Redesigning a nanobody against a DUF433 domain-containing protein

The target was a DUF433 domain-containing protein from a Verrucomicrobiota bacterium.

Target sequence: MQVVEPITHIRRDERGVAWIDDSNTKVIEVAMDHVAYGWNAQEIHAAHPHLSLGAIHAALSYYHDHKVQLDEQMERQLENYRKLRAEAPGQLKRESLEKRLGAK

Starting nanobody, numbered sequentially along the chain: QVQLQESGGGLVQPGGSLRLSCAASGTISDFDFVGWYRQAPGKERELVASIIFRGGTYYAESVEGRFTISRDNVKNTLYLQMNSLKPEDTAMYYCRDVESDSWGQGTQVTVSS

Predicted starting complex, target first:
């Protein structure tokens, strides 16, 4: 007899948004680091020390299983950034979102 | 549709402090792309401070070091802490959610002796 063990760490809210544990961190944030920078789980963990490696791997697994949906959401977030950037020509305090998303 | 309601404005003396709040309701916003704007009489609305994705922040040069934007996703509320207020900070202050292009109704801040 085999028991299917569910993948832990990932929960979805009533809107369908995927979150990592109770960390106030969305799966898409981890996915963006992976896509934009080519980071592996250890590199992502260095940037998000509040997330366990197990949680990061679960988020990457979720991303690849839902890649079309999450890639579309990433493009929408880049468009949101561009709207805000056009209104605020000054320099951002953190690493540029355009640089992180690979946009020009 | 996200609905936004500002509060915390008022009359304050130069050098004083205020904390503005922006409560979101209706469809819940994560505040991933949000900003505080202000509009003084006879002037165009200007972006004062913003949060972009995962806590990156922007501040207008005129308020840098004096204002702090923050959010509390548990309370679904965006804040603007305003310190060392000057008469030129007098304006109607608005919060905005960029994704939905939603604006609050505004809260008046008046800095006068």
């Amino acid at each position: 007899m085999q028991v299917v063990e569910p993948i832990t760490h990932i929960r979805r809210d009533e809107r369908g948004v995927a979150w990592i544990d109770d960390s106030n961190t969305k799966v898409i944030e981890v996915a963006m680091d992976h896509v934009a920078y080519g980071w592996n789980a250890q590199e992502i963990h260095a940037a998000h020390p509040h997330l366990s490696l197990g949680a990061i791997h679960a988020a990457l697994s979720y991303y690849h299983d839902h890649k079309v949906q999450l890639d579309e959401q990433m493009e929408r977030q880049l468009e949101n950034y561009r709207k805000l950037r056009a209104e605020a020509p000054g320099q951002l305090k953190r690493e540029s979102l355009e640089k992180r998303l690979g946009a020009k | 549709q996200v609905q936004l309601q500002e509060s915390g404005g008022g009359l304050v003396q130069p050098g004083g402090s205020l904390r503005l709040s922006c409560a979101a309701s209706g469809t819940i916003s994560d505040f991933d792309f949000v900003g505080w704007y202000r509009q003084a009489p006879g002037k165009e609305r200007e972006l004062v401070a913003s949060i972009i994705f995962r806590g990156g922040t922007y501040y207008a040069e005129s308020v840098e070091g004096r204002f702090t934007i923050s959010r509390d996703n548990v309370k679904n509320t965006l804040y603007l802490q305003m310190n060392s207020l000057k008469p030129e900070d007098t304006a109607m202050y608005y919060c905005r959610d960029v994704e939905s292009d939603s604006w609050g109704q505004g809260t008046q801040v008046t800095v006068s002796s």

All structures and changes in binding described here were predicted, not measured.

The first design changed the binder's tyrosine 58 to phenylalanine in CDR2, where the tyrosine lay against target Ala88 and Gly90. This yielded a binder predicted to be about equivalent to the starting nanobody, which remained the reference. The new ring touched target Ala88, Gln91 and Leu92, so the hydroxyl seemed dispensable.

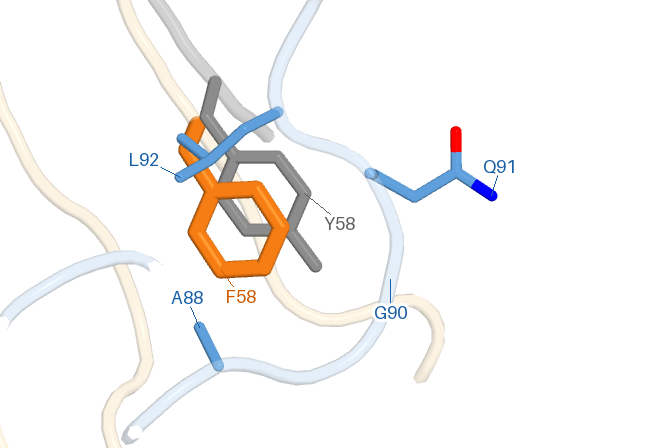
Tyrosine 58 to phenylalanine, with the old side chain gray, the new one orange, and target Ala88, Gly90, Gln91 and Leu92 blue. Only one of the repeated predictions is pictured each time, with dashes for its possible hydrogen bonds; the text goes by what most predictions agree on, which may be fewer bonds.

Next came glycine 55 to aspartate, at a CDR2 position that only grazed target Arg94. This form was predicted to perform better than the reference and replaced it. The pose shifted, and Asp55 made a salt bridge and a backbone hydrogen bond with target Lys93. Pairing an acid with that lysine probably helped, though contacts elsewhere moved too.

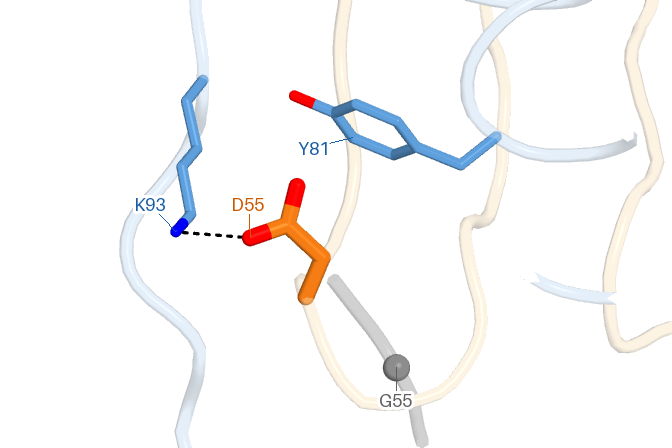
Glycine 55 to aspartate near target Tyr81 and Lys93, with the old binder laid onto the new pose.

In CDR3, glutamate 99 to aspartate shortened a side chain that, in this reference, just brushed target Asn80. The variant gained predicted affinity and became the reference, now carrying Asp55 and Asp99. The new aspartate formed a salt bridge with target Arg76 and a hydrogen bond to Asn80. The shorter arm apparently placed the same charge more usefully.

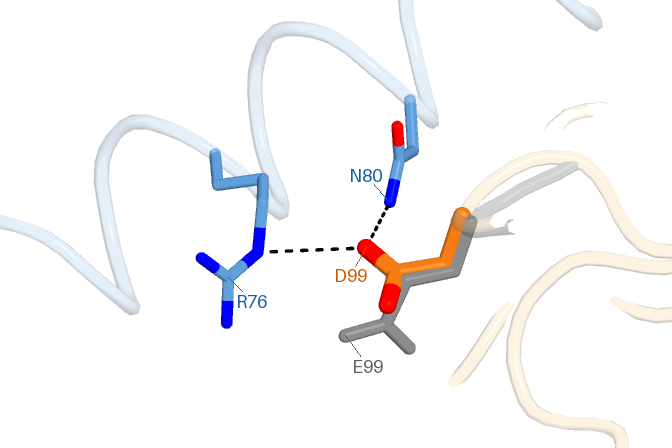
Glutamate 99 to aspartate, with target Arg76 and Asn80.

Phenylalanine 33 to tryptophan enlarged a CDR1 ring that rested on target Gln77, Asn80, Tyr81 and Leu84. Carrying it, the binder formed a much weaker predicted interaction than the reference. The indole traded target Leu84 for Leu97, and binder Asp55 lost its hold on target Lys93. With the surrounding residues unchanged, the larger ring may have been hard to seat without disturbing CDR2.

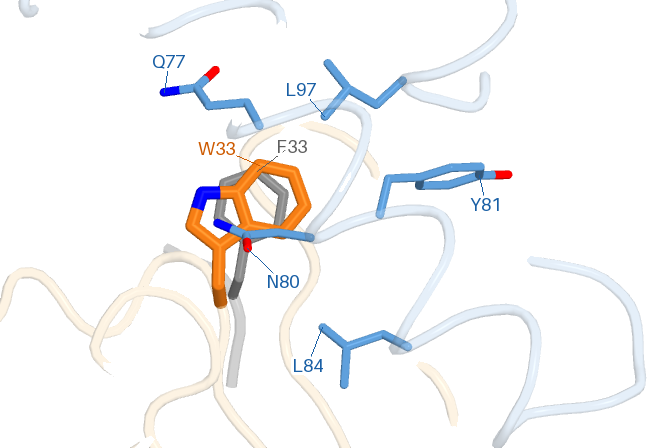
Phenylalanine 33 to tryptophan among target Gln77, Asn80, Tyr81, Leu84 and Leu97.

One design combined valine 34 to leucine in CDR1 with arginine 54 to asparagine and tyrosine 59 to glutamate in CDR2. Val34 had skimmed target Leu84, while Arg54 had engaged the target's Glu29 backbone, Met32 and Asp33. Tyr59 had made a backbone hydrogen bond with target Leu92 and leaned on Arg94. With these changes, predicted affinity fell steeply. In a shifted pose, Asn54 reached target Lys26 and Glu29 but offered no charge for Asp33, Glu59 hardly met target Lys93, and Leu34 had no lasting contact. The blame could not be assigned to any single change.

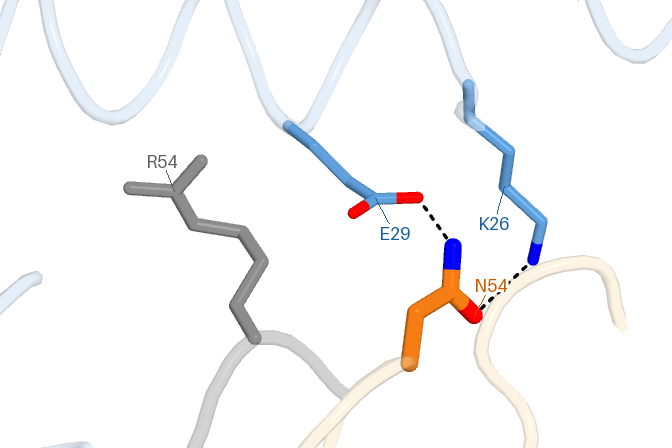
Arginine 54 to asparagine near target Lys26 and Glu29, with the old binder laid onto the new pose.

Aspartate 32 to asparagine altered a CDR1 residue that formed a salt bridge with target Lys26. The change yielded a far looser binder in the prediction. Asn32 found no stable partner, and binder Ile28, Asp30 and Phe53 also lost some packing. Since the amide is nearly the size of the acid, the charge was probably what mattered.

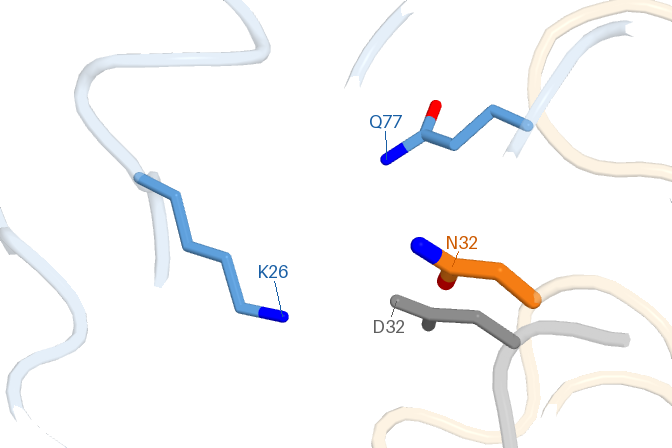
Aspartate 32 to asparagine, with target Lys26 and Gln77.

Phenylalanine 53 to leucine replaced a CDR2 ring lying across the target's Ile28, Glu29 and Gln77. The leucine form was predicted to perform worse than the reference. It retained only a glancing contact with Gln77, and neighbouring binder Arg54 lost its hydrogen bond to the target's Glu29 backbone. Leucine, though hydrophobic, seemed too small to span this surface.

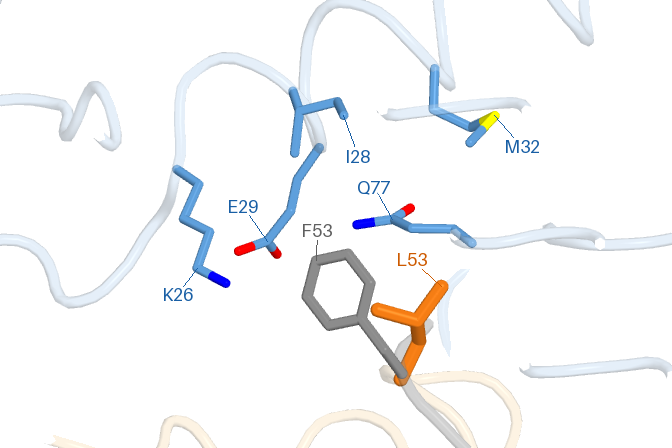
Phenylalanine 53 to leucine beside target Ile28, Glu29, Met32 and Gln77.

Tyrosine 58 to valine returned to a CDR2 ring that now lay against target Arg85, Gln91 and Lys93. This variant lost a great deal of predicted affinity. Valine touched only target Leu92, the pose shifted, and binder CDR1 lost contacts with target Glu14 and Arg15. Given that phenylalanine had been tolerated, a broad ring here probably helped set the docking position.

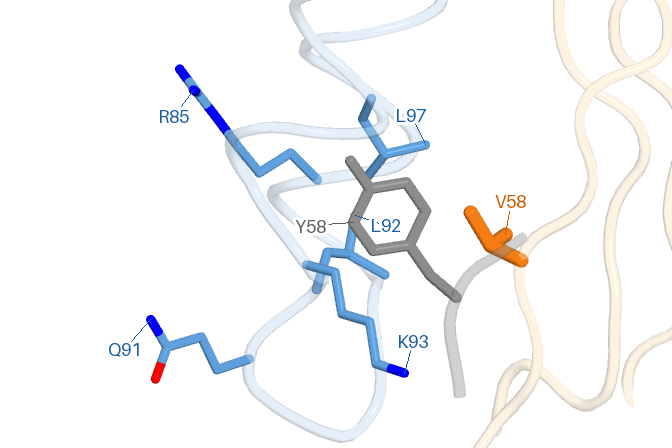
Tyrosine 58 to valine, with target Arg85, Gln91, Leu92 and Lys93.

Phenylalanine 31 to leucine, phenylalanine 53 to leucine and aspartate 55 to glycine came together. Phe31, in CDR1, had no persistent target contact, whereas Phe53 covered target Ile28, Glu29 and Gln77, and Asp55 paired with target Lys93. The binder's modelled interaction was far weaker than that of the reference. It could not be placed reliably, so there were no new contacts to interpret, although Leu53 and Gly55 had each been the poorer option in earlier comparisons.

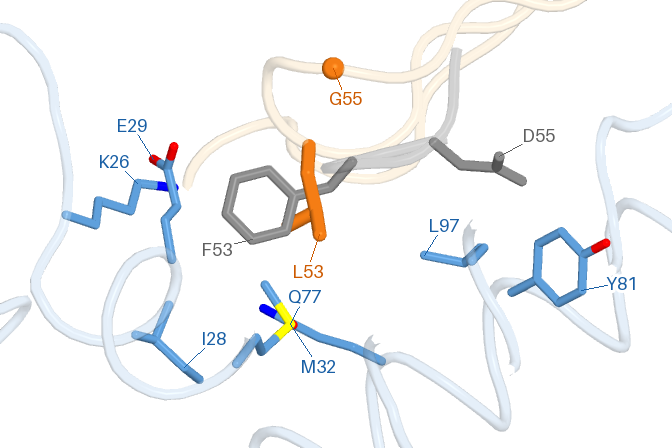
Phenylalanine 53 to leucine and aspartate 55 to glycine, with target Ile28, Glu29, Gln77 and Tyr81.

Phenylalanine 33 to serine put a small polar group where the ring had met target Gln77, Asn80, Tyr81 and Leu84. With serine there, expected affinity dropped sharply. Ser33 hydrogen-bonded to Gln77 and touched Asn80 but no longer reached Tyr81 or Leu84, and the pose moved. The polar contact was presumably poor compensation for the ring's buried surface.

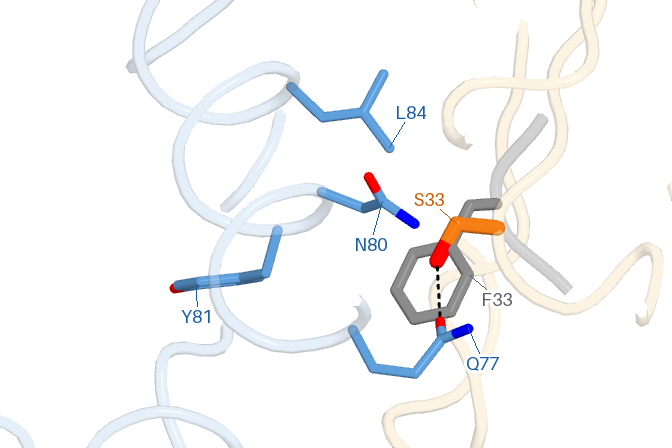
Phenylalanine 33 to serine, with target Gln77, Asn80, Tyr81 and Leu84.

Another design made the changes phenylalanine 31 to isoleucine, phenylalanine 33 to leucine and phenylalanine 53 to leucine. Phe31 had no regular partner, Phe33 sat on the target helix from Gln77 to Leu84, and Phe53 spanned target Ile28, Glu29 and Gln77. Together they yielded a binder predicted to be much looser. In a shifted pose, Ile31 stayed unengaged, Leu33 missed target Leu84, and Leu53 met only target Met32. Reduced aromatic packing was a plausible cause, though each change's share was unknown.

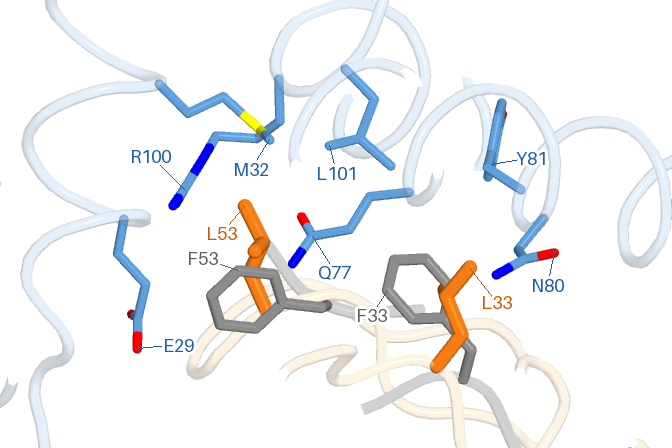
Phenylalanines 33 and 53 to leucine, with target Glu29, Met32, Gln77, Asn80 and Tyr81.

Aspartate 30 to glycine in CDR1 was then combined with arginine 54 to glutamine and aspartate 55 to threonine. The old residues all made salt bridges: Asp30 to target Arg15 and Lys26, Arg54 to target Asp33, and Asp55 to target Lys93. This form was computed to perform far worse than the reference. No trustworthy docked arrangement emerged, so the loss of charge pairing was only a likely explanation.

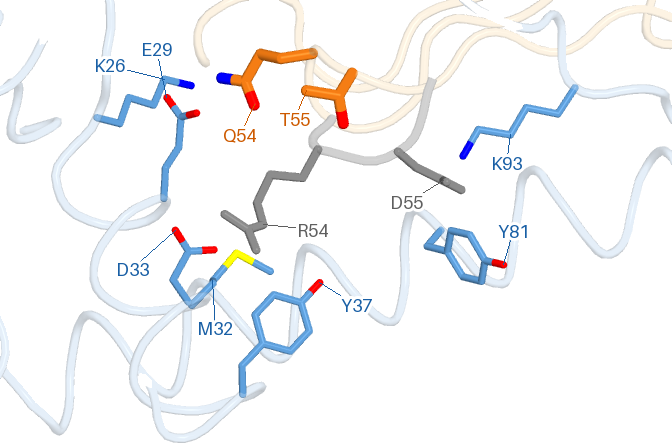
Arginine 54 to glutamine and aspartate 55 to threonine near target Glu29, Asp33 and Lys93, with the variant laid onto the earlier design's pose.

The next design carried phenylalanine 33 to tryptophan, valine 34 to alanine and serine 100 to threonine. Phe33 had rested on target Gln77, Asn80, Tyr81 and Leu84, Val34 had grazed that leucine, and Ser100 in CDR3 had no consistent contact. The variant gained predicted affinity and became the reference, with all its changes kept. Trp33 preserved the old ring's partners and added a hydrogen bond to Gln77, while Ala34 and Thr100 made no stable target contact. As the pose shifted, binder Ile52 picked up target Leu92 and binder Phe53 picked up target Met32 and Leu97, although CDR1 gave up some contacts with target Arg15 and Trp19. Tryptophan alone had fared badly on the same reference, so one or both companions mattered. The smaller neighbour at 34 may have made room for the indole, but no design isolated that effect.

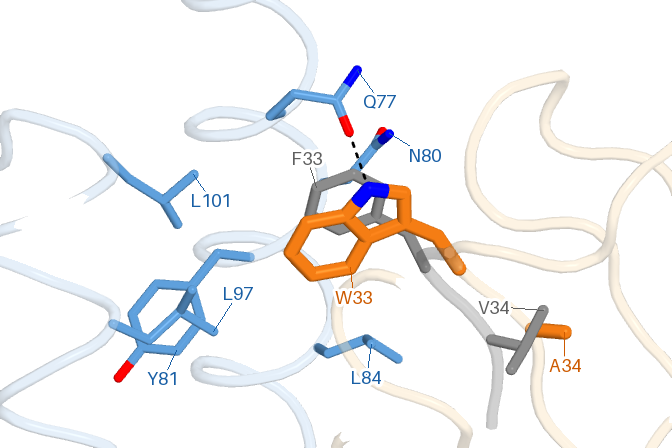
Phenylalanine 33 to tryptophan and valine 34 to alanine, with target Gln77, Asn80, Tyr81 and Leu84.

Within CDR2, isoleucine 51 to phenylalanine was joined by arginine 54 to methionine and tyrosine 58 to lysine. Ile51 had scarcely reached target Leu84. Arg54 now paired with target Glu29, hydrogen-bonded to Asn24 and lay on Trp19, close to the like charge of Lys26, while Tyr58 covered target Ala88, Gln91 and Leu92. So changed, the binder formed a weaker predicted interaction than the reference. Met54 lay against target Glu29 and Met32 with a backbone hydrogen bond to Arg100, Lys58 merely brushed target Gln91 and Leu92, and Phe51 had no steady partner. Losing the salt bridge and the tyrosine ring may have outweighed any relief from repulsion.

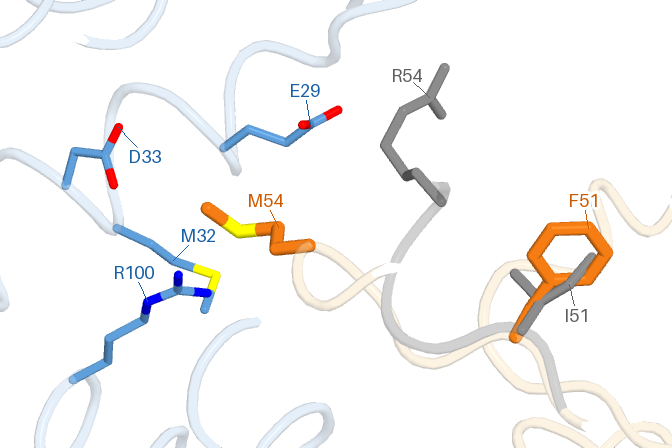
Arginine 54 to methionine and isoleucine 51 to phenylalanine, with target Glu29, Met32, Asp33 and Arg100 and the old binder laid onto the new pose.

Aspartate 30 to leucine put a hydrophobic residue in place of the acid bridging target Arg15 and Lys26. With it, modelled affinity fell far below that of the reference. Leu30 settled against target Trp19, but that packing apparently could not replace the charge pairing.

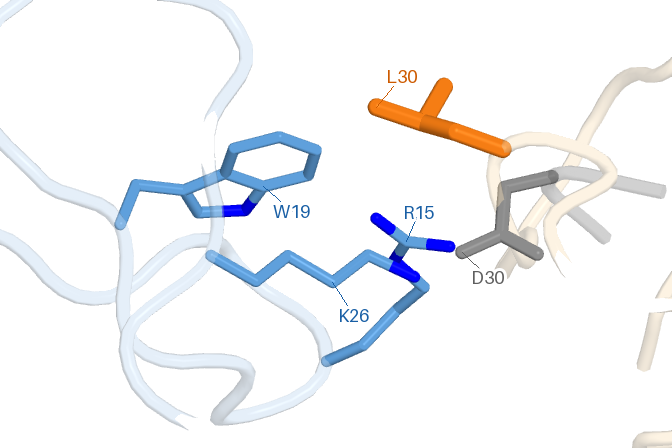
Aspartate 30 to leucine, with target Arg15, Trp19 and Lys26.

Aspartate 30 to threonine offered the same partners, target Arg15 and Lys26, a small polar side chain. It yielded a binder expected to be far looser than the reference. Thr30 made only marginal contact with either residue. Taken with the leucine result, this suggested that the site needed a negative charge and that polarity alone was insufficient.

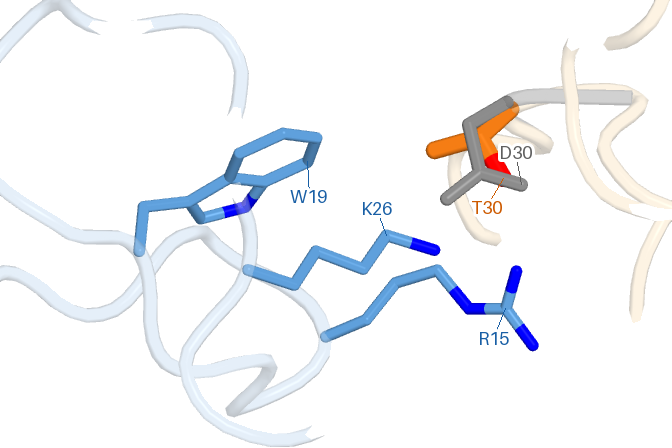
Aspartate 30 to threonine, with target Arg15, Trp19 and Lys26.

Isoleucine 28 to serine in CDR1 was combined with tryptophan 33 to leucine and aspartate 99 to glutamate. Binder Ile28 had touched target Glu14, Trp33 had covered the target helix from Gln77 to Leu84, and Asp99 had held target Arg76 and Asn80. This form was predicted to perform much worse than the reference. Ser28 made a backbone hydrogen bond to target Arg15, but Leu33 kept only target Asn80 and Leu84, and Glu99 lacked the bridge to target Arg76. Those losses echoed earlier designs and probably contributed, though they could not be separated here.

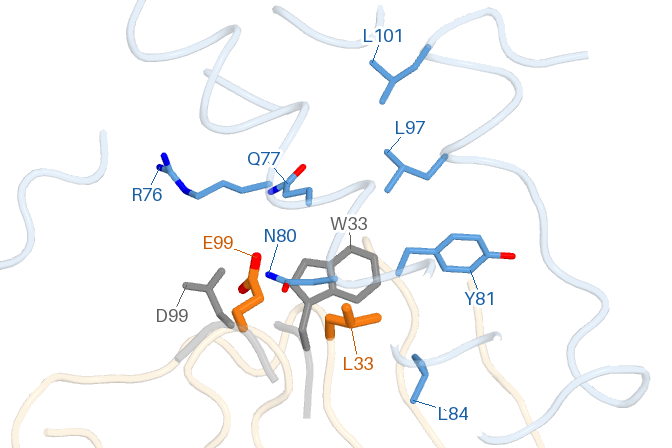
Tryptophan 33 to leucine and aspartate 99 to glutamate, with target Arg76, Gln77, Asn80, Tyr81 and Leu84.

The best design overall carried phenylalanine 33 to tryptophan, valine 34 to alanine, glycine 55 to aspartate, glutamate 99 to aspartate and serine 100 to threonine. It was predicted to bind far better than the starting nanobody, with moderate confidence in the modelled interface.

Final sequence: QVQLQESGGGLVQPGGSLRLSCAASGTISDFDWAGWYRQAPGKERELVASIIFRDGTYYAESVEGRFTISRDNVKNTLYLQMNSLKPEDTAMYYCRDVDTDSWGQGTQVTVSS

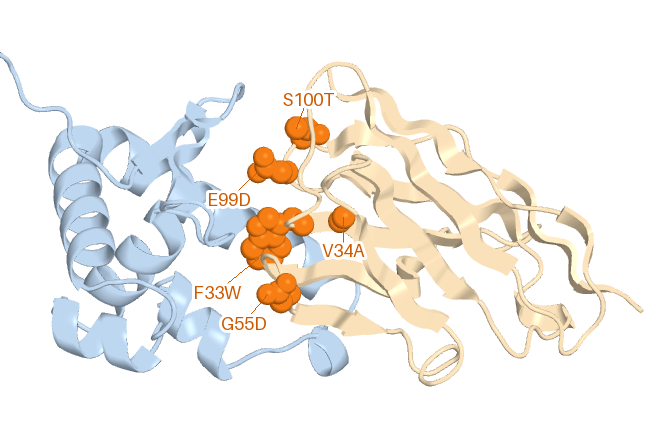
The whole final complex, with the target pale blue, the binder pale orange and the side chains that differ from the start as orange spheres.

Against this target, the predictions favored well-placed acids around an aromatic core. Binder Asp30 served target Arg15 and Lys26, binder Asp32 shared that lysine, and aspartate suited target Arg76 and Asn80 better than glutamate at binder position 99. Asp55 helped when introduced, although its bridge to target Lys93 did not persist in the final model. Binder Arg54 paired with target Glu29, but was only ever replaced alongside other residues, so its own worth was less certain.

The favored core had rings at binder positions 33, 53 and 58: the first on the target helix from Gln77 to Leu84, the second by target Glu29, Met32 and Leu97, and the third by target Ala88, Gln91 and Leu92. Tyrosine or phenylalanine served at 58, while tryptophan at 33 was favored only in company with Ala34 and Thr100. Binder Tyr37 and Arg96 engaged target Glu87, and binder Val98 lay on the same helix, but none was varied. The predictions argued against neutralizing the CDR1 acids or exchanging the interface rings for smaller aliphatic or polar side chains.